Researcher: This site on a DUF2493 domain-containing protein is rich in arginine, with nonpolar patches in between. A binder has to accommodate those positive charges while covering the greasy surface beside them.

The target is: MRVLVCGGRDYQDRPQLEAYMEHLWRSGKISLLIHGDASGADRLASQWAHDRGVDQVCYPANWKAHGRAAGPMRNRRMLHHGKPQAVVAFPGGRGTADMVGLAEQAGLPVWLPTQEGPQPVVRDKASREEKSLY

The starting minibinder is: QELTPEILKEAKRTLEVMMEDMDEDDPDYKEVMALADEAMKKFFREKKAAKEAAGEDADSDEADIELFDEFLKDASELLEKLEEEVKARRAQ

Backbone model:
Amino acid sequence: MRVLVCGGRDYQDRPQLEAYMEHLWRSGKISLLIHGDASGADRLASQWAHDRGVDQVCYPANWKAHGRAAGPMRNRRMLHHGKPQAVVAFPGGRGTADMVGLAEQAGLPVWLPTQEGPQPVVRDKASREEKSLY
Amino acid sequence: QELTPEILKEAKRTLEVMMEDMDEDDPDYKEVMALADEAMKKFFREKKAAKEAAGEDADSDEADIELFDEFLKDASELLEKLEEEVKARRAQ
Repeated sequence: MRVLVCGGRDYQDRPQLEAYMEHLWRSGKISLLIHGDASGADRLASQWAHDRGVDQVCYPANWKAHGRAAGPMRNRRMLHHGKPQAVVAFPGGRGTADMVGLAEQAGLPVWLPTQEGPQPVVRDKASREEKSLY
Repeated sequence: QELTPEILKEAKRTLEVMMEDMDEDDPDYKEVMALADEAMKKFFREKKAAKEAAGEDADSDEADIELFDEFLKDASELLEKLEEEVKARRAQ
């Protein structure tokens, strides 16, 4: 899937982000990372994708051209041009809430990392071996 | 014609992002946001009416995206002017 990552510009919980992104990637969920190239969550996700060889595309905000509107304009570009299929939202402020709201209005799934880290994905049991444990 | 709840929700979130440097508990924040909300509603109402008068499609998703992008281009200047106005009234 084309997965958009957002979160606070001051988000610094690399262990939480890497664990959650790794879980999604190992589950076959990520073919492309989309992010806003901001500090915090975007930076950590970009670094994770680089270290794994996961393809990524970034949408930097043009603060010089648009001032305070640059963030919202970038979020709309990520939605309408980037065409994400899901959004992962790490803890953040109003910019993260804006991106989540855009995703919800577009009918996209929004995945929130748990406080205890990513929950294991319950795989469809392709093998009957697990059933035979009892 | 009335604006859709979705465009109003999106516009409000956008204005809140643009005001992120001001504390929500600041009395100027609430007043600026109220004035900005009214200006935003006027903008969309007038632009939709103009599109309809010109025979254009005013109700498609594409029309809403274009109108919102147009609003965003001027929104920084609008908020700056409203902040100055509210600050001036408070100083009285």

Modeller: The structures and effects I describe all come from computation, so real binding may differ. The binder's first helix lies across target P72, R94 and D98, the loop after it reaches target R9 and R94, and its third helix runs past target R68, M73 and R76. Each mutant is compared with the running best, initially this starting design.

Researcher: What does R13I/E83K do, in the binder's first and third helices?

Modeller: It is predicted to diminish binding sharply, and no reliable bound arrangement emerges. Binder R13 had a salt bridge to target D98 and a hydrogen bond to Q105, while binder E83 paired with target R68. Isoleucine cannot make those bonds and lysine reverses a charge, but either swap could be responsible.

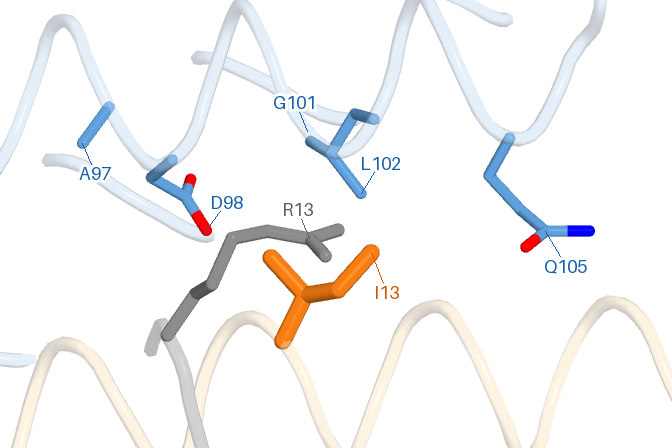
R13I near target D98, G101 and Q105, with the old side chain gray, the new one orange and target residues blue. These views use one predicted model apiece and draw its polar contacts as dashes; the text goes by what most predictions agree on, which may be fewer bonds.

Researcher: What about S76D, in the third helix?

Modeller: This mutant is predicted to bind more tightly and becomes the running best. The serine only grazed the target's H66 to A69 stretch. Aspartate settles against target G67 and R68 and forms a salt bridge with that arginine, which probably outweighs the loss of binder M18's backbone hydrogen bond to it.

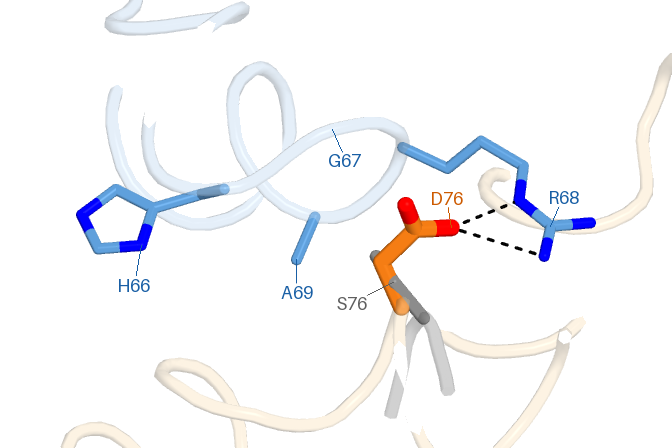
S76D beside target H66, G67, R68 and A69.

Researcher: And E16M/D37M, in the first and second helices?

Modeller: Predicted affinity is higher, so both swaps are carried forward. Binder position 16 keeps its backbone hydrogen bond to target R94, and position 37 has no lasting target contact either way. Binder D76 gains a hydrogen bond to the backbone of target R68. The local contacts don't explain the gain, and neither swap can be credited alone.

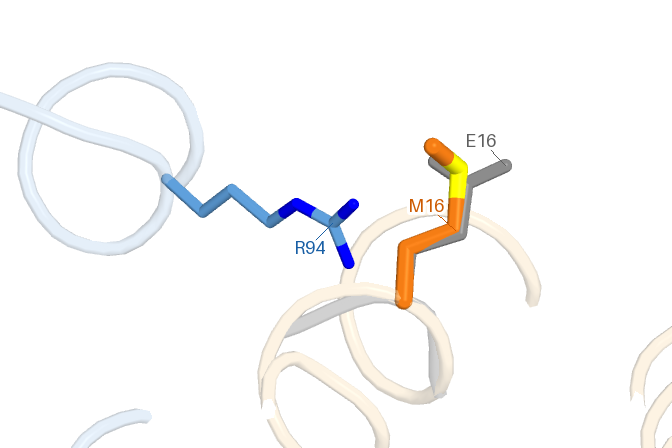
E16M next to target R94.

Researcher: How does L72M fare, in the third helix?

Modeller: Predicted binding is essentially unchanged, and leucine stays. It rests against target M73, whereas methionine also reaches A69 and P72. Either nonpolar side chain seems to cover this patch adequately.

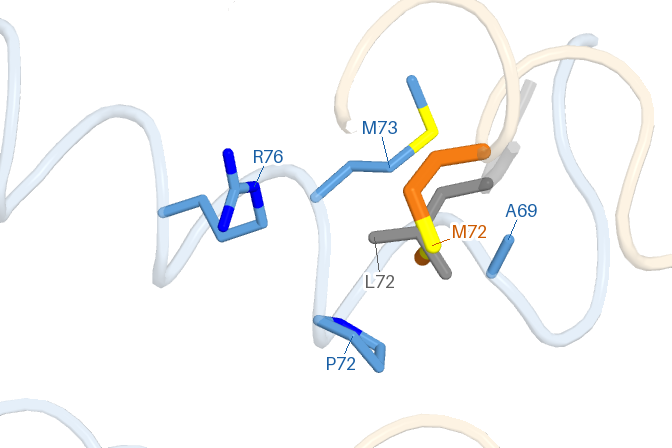
L72M among target A69, P72, M73 and R76.

Researcher: What happens with M18Q, in the first helix?

Modeller: It is expected to be a much weaker binder. Glutamine lies against target R68 and A69 just as methionine did, so the contacts alone don't show why. A plausible cost is burying a polar amide where a nonpolar side chain sat.

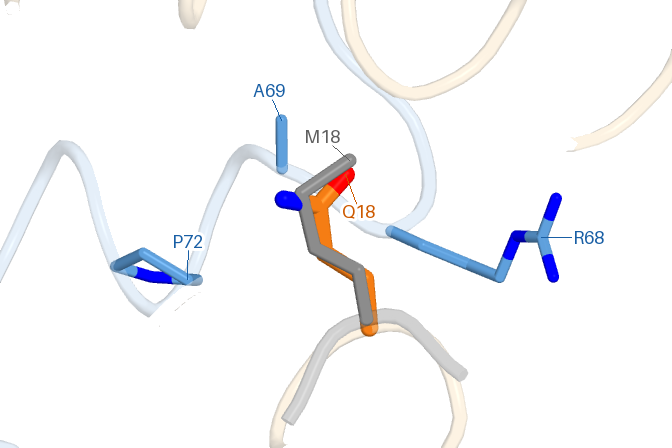
M18Q with target R68, A69 and P72.

Researcher: And F68D, in the third helix?

Modeller: Predicted affinity is far lower, with no dependable placement on the target. The binder's phenylalanine lay against target R76. An acid might seem a natural partner for arginine, but the ring probably supplies a broad packing surface, and perhaps support for the binder's fold, that aspartate cannot.

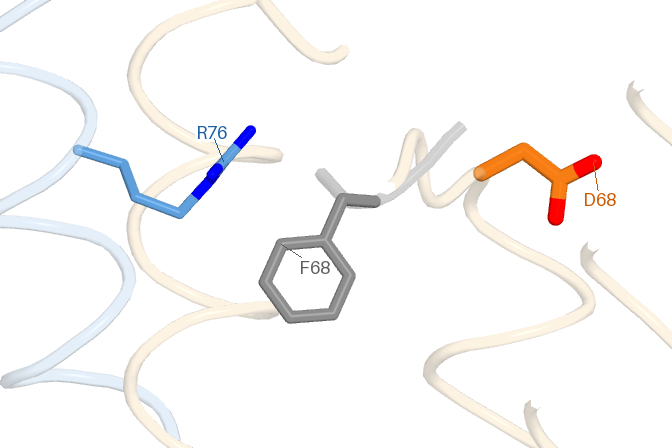
F68D near target R76, with the mutant laid onto the earlier design's pose.

Researcher: What comes of E10L/D69Q, in the first and third helices?

Modeller: The pair is predicted to diminish binding. Both binder acids formed salt bridges with target R76. Now leucine touches target L102 and Q105, and glutamine merely leans on R76. Binder T14 gains hydrogen bonds, but binder R13 loses its bonds to target D98 and Q105. Those lost charge pairs may explain the decline, though the swaps aren't separated.

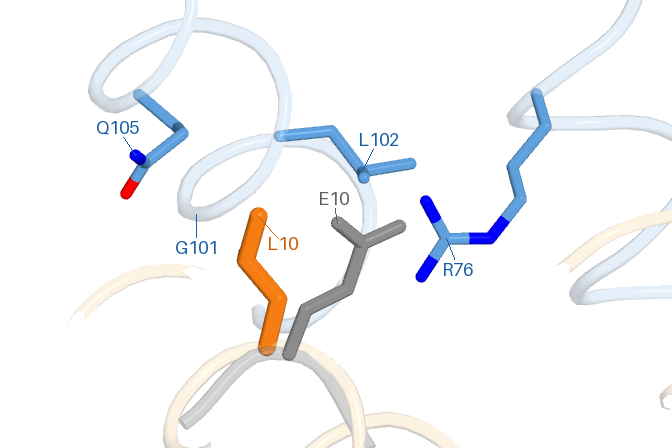
E10L near target R76, G101, L102 and Q105.

Researcher: How about M19E/E24G, at the end of the first helix and in the following loop?

Modeller: Predicted affinity is about the same, and neither swap is kept. Binder M19 only brushed target R94, and its replacement forms a salt bridge with target R68. Glycine gives up binder E24's salt bridge to target R94. The gain may offset the loss.

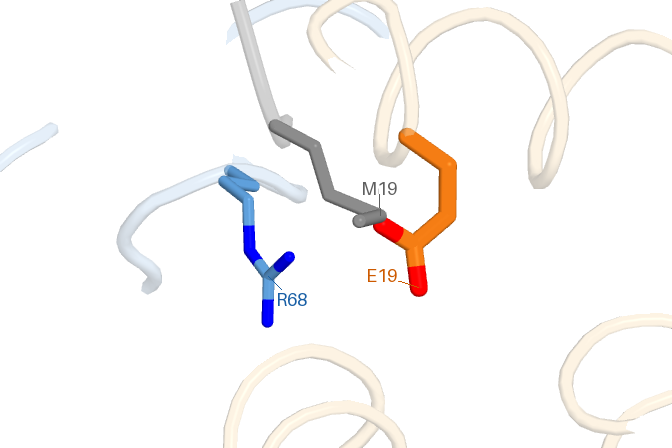
M19E beside target R68.

Researcher: What does E10K do on its own?

Modeller: It is predicted to bind about as tightly, so the running best stands. Lysine touches target Q105 in place of R76 and L102, and binder D69 also loses its salt bridge to target R76. Meanwhile binder E20 pairs with target R9, and binder L72 covers more surface, perhaps compensating. The salt bridges to R76 are apparently dispensable here, so their loss alone can't explain E10L/D69Q.

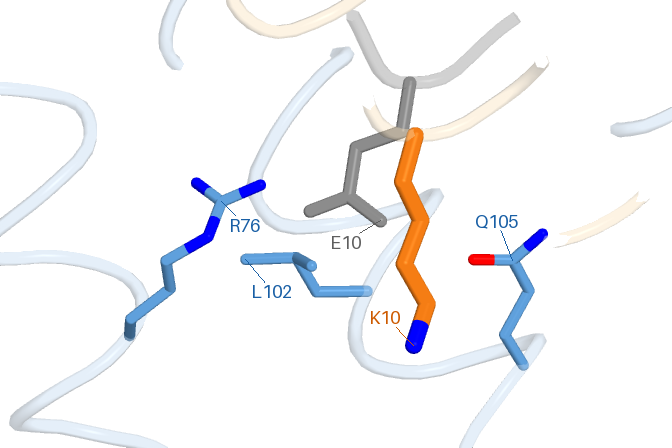
E10K near target R76, L102 and Q105.

Researcher: And R13N/V17K, both in the first helix?

Modeller: This mutant is expected to be a weaker binder. Asparagine only skims target Q105, giving up the arginine's hydrogen bond there and its salt bridge to D98. Lysine still meets target R94 and D98 but loses valine's contact with P72. Either the shorter reach or the lost nonpolar fit could matter.

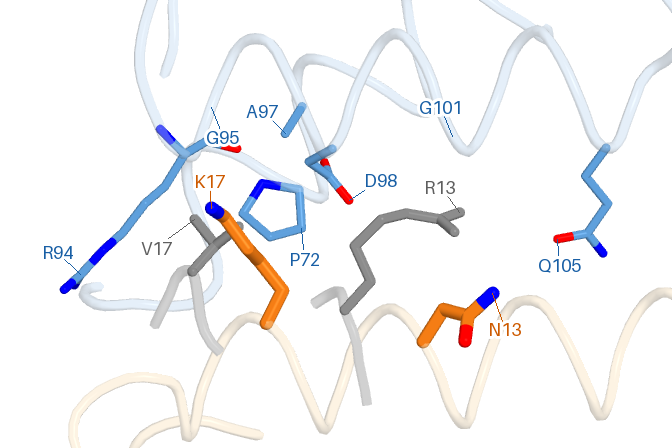
V17K and R13N near target P72, R94, D98 and Q105.

Researcher: What about E10R/E24T?

Modeller: It is predicted to bind far more weakly. The new arginine hydrogen-bonds to target Q105 but brings positive charge close to target R76, and threonine loses the salt bridge to target R94. Since lysine was tolerated at binder position 10, a positive charge there is not a sufficient explanation. Its placement, the loop swap or both may be at fault.

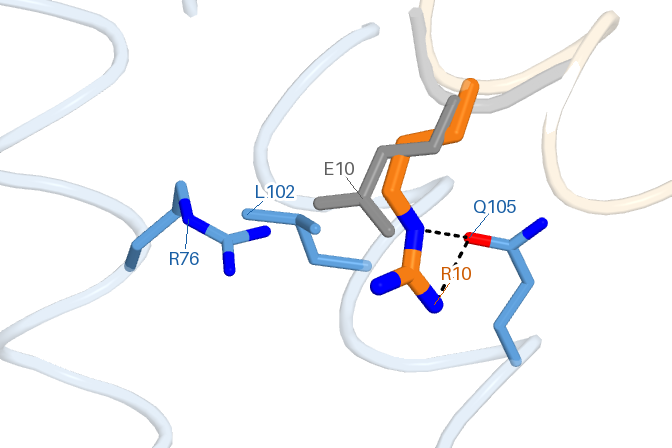
E10R with target R76, L102 and Q105.

Researcher: How does L79Y do, in the third helix?

Modeller: Predicted binding hardly changes, and the swap is left behind. Tyrosine lies against target R68, as leucine did. That arginine trades its salt bridge with binder E83 for one with binder E80, which looks like an even exchange.

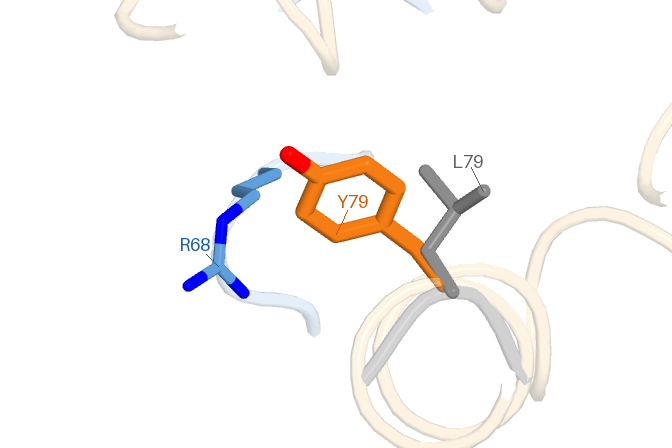
L79Y beside target R68.

Researcher: And L72K?

Modeller: Predicted affinity is much lower. Lysine still touches target M73, but its charge sits near target R76, and binder I65 loses a backbone hydrogen bond to that arginine. Bonds gained elsewhere don't make up for it. With methionine tolerated, the likely trouble is positive charge on a nonpolar patch beside an arginine.

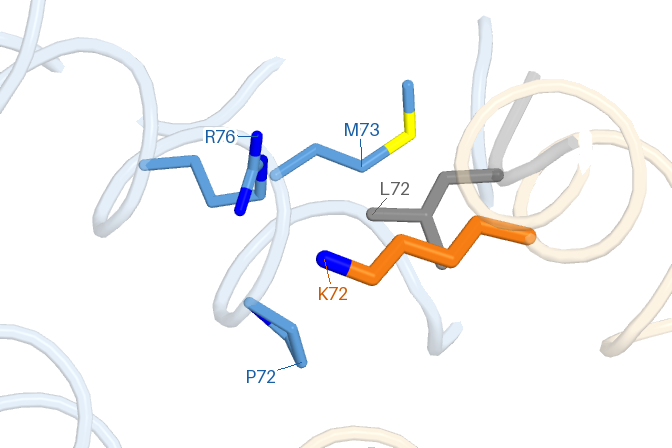
L72K near target P72, M73 and R76.

Researcher: What does E83D do?

Modeller: It is expected to be a comparable binder, and glutamate stays. The shorter aspartate loses the salt bridge to target R68 and makes no regular target contact. That bridge seems optional, perhaps because binder D76 already pairs with the same arginine.

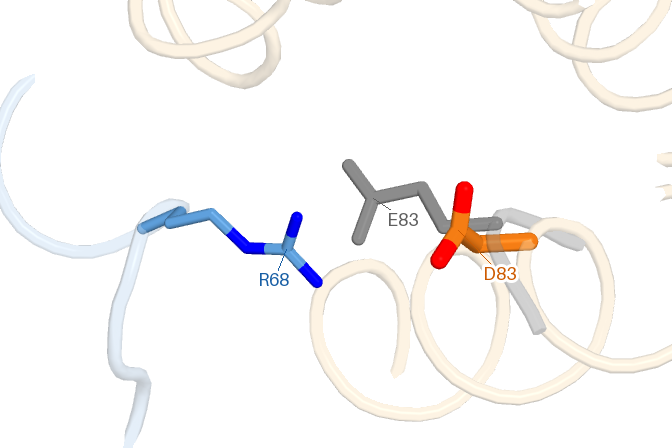
E83D with target R68.

Researcher: How about L79F?

Modeller: This swap is predicted to boost binding and joins the running best. Phenylalanine keeps leucine's contact with target R68, while binder M16, E20 and L72 gain contacts with target R94, R9 and P72, respectively. A flat ring can suit arginine, but tyrosine brought no gain, so aromaticity isn't enough. The ring without a hydroxyl may seat the whole binder better.

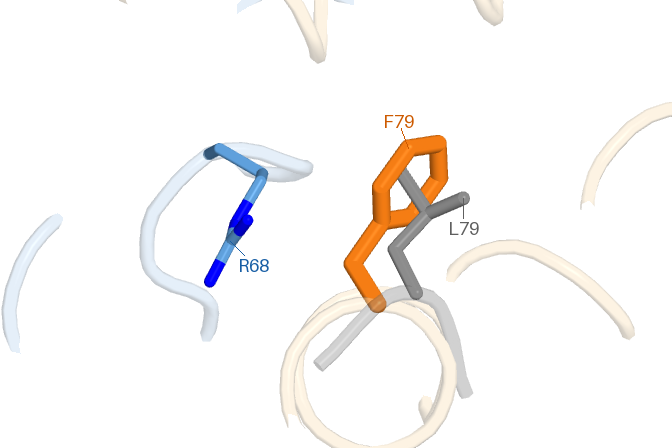
L79F beside target R68.

Researcher: What happens with E24A?

Modeller: It is predicted to bind much more weakly. Alanine drops the salt bridge to target R94, and binder M16's contact with that arginine goes too, along with binder L72's contact with target P72. The glutamate may anchor this region. E24G was tolerated in an earlier design, but it came with M19E and a new salt bridge, so the need may depend on context.

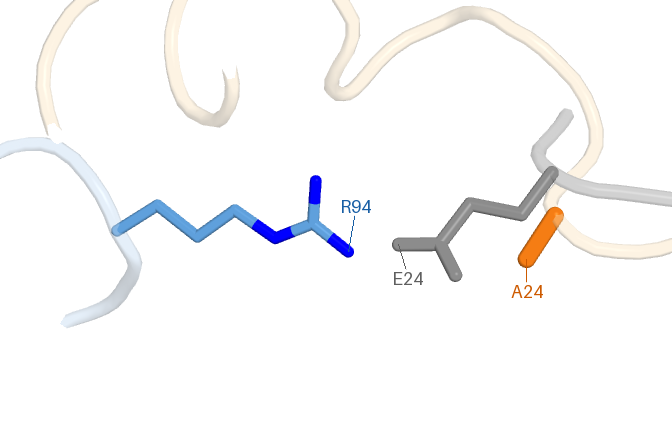
E24A near target R94.

Researcher: And M18E?

Modeller: Predicted affinity falls steeply, and no convincing complex forms. The binder's methionine lay against target R68 and A69, and the nearby positive charge doesn't rescue glutamate. Together with M18Q, this suggests the position needs a nonpolar side chain.

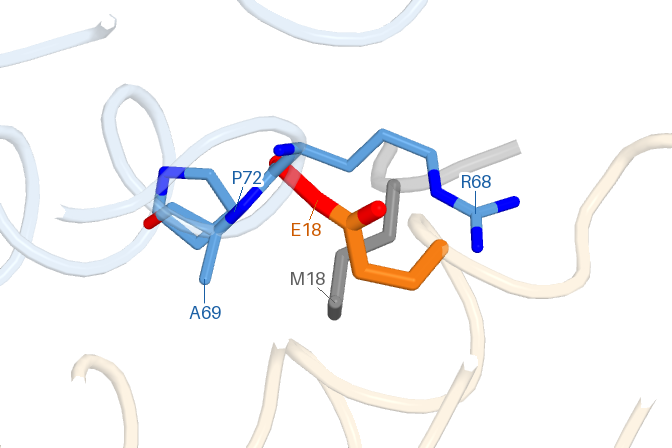
M18E with target R68, A69 and P72.

Researcher: What does R13E do?

Modeller: It is expected to be a far weaker binder. The arginine paired with target D98, touched G101 and hydrogen-bonded to Q105. Glutamate holds none of these contacts and is probably repelled by D98. This single swap shows that position 13 matters in its own right.

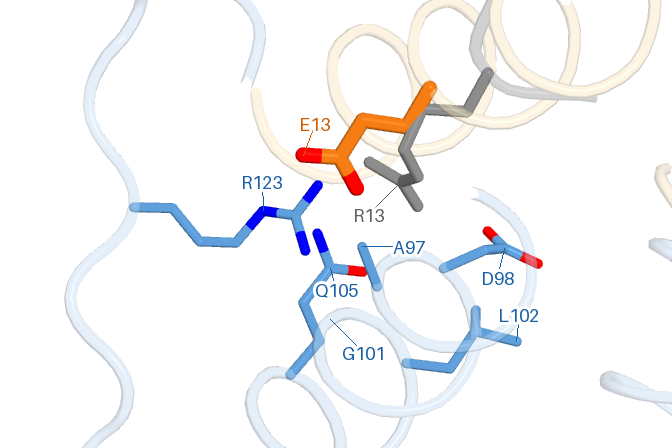
R13E near target D98, G101, Q105 and R123.

Researcher: Which design comes out best overall?

Modeller: The one carrying E16M/D37M/S76D/L79F, which is predicted to bind far more tightly than the start, with a confidently modelled interface.

Its sequence is: QELTPEILKEAKRTLMVMMEDMDEDDPDYKEVMALAMEAMKKFFREKKAAKEAAGEDADSDEADIELFDEFLKDADELFEKLEEEVKARRAQ

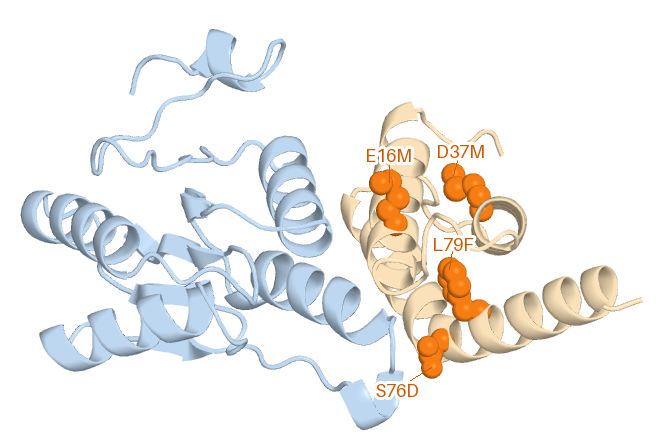
The whole final complex, with the target pale blue, the binder pale orange and side chains that differ from the start as orange spheres.

Researcher: So what does this target want from a binder?

Modeller: The predictions favor well-placed charges around a nonpolar center. The charges are binder R13 facing target D98 and Q105, binder D76 meeting target R68, and binder E24 pairing with target R94, although E24 could be spared in one mutant with an acid added nearby.

For packing, they favor methionine at binder position 18, phenylalanine at 68 and 79, and leucine or methionine at 72. Binder V17 against target P72 is worth keeping, as are binder M16 and M37, though none was changed alone. Binder positions 10 and 83 are more forgiving.

The swaps to avoid are a polar side chain at binder position 18, an acid at 13 or 68, and a positive charge at 72. Despite the target's many arginines, the predictions favor an added acid where it reaches a partner without displacing nonpolar packing.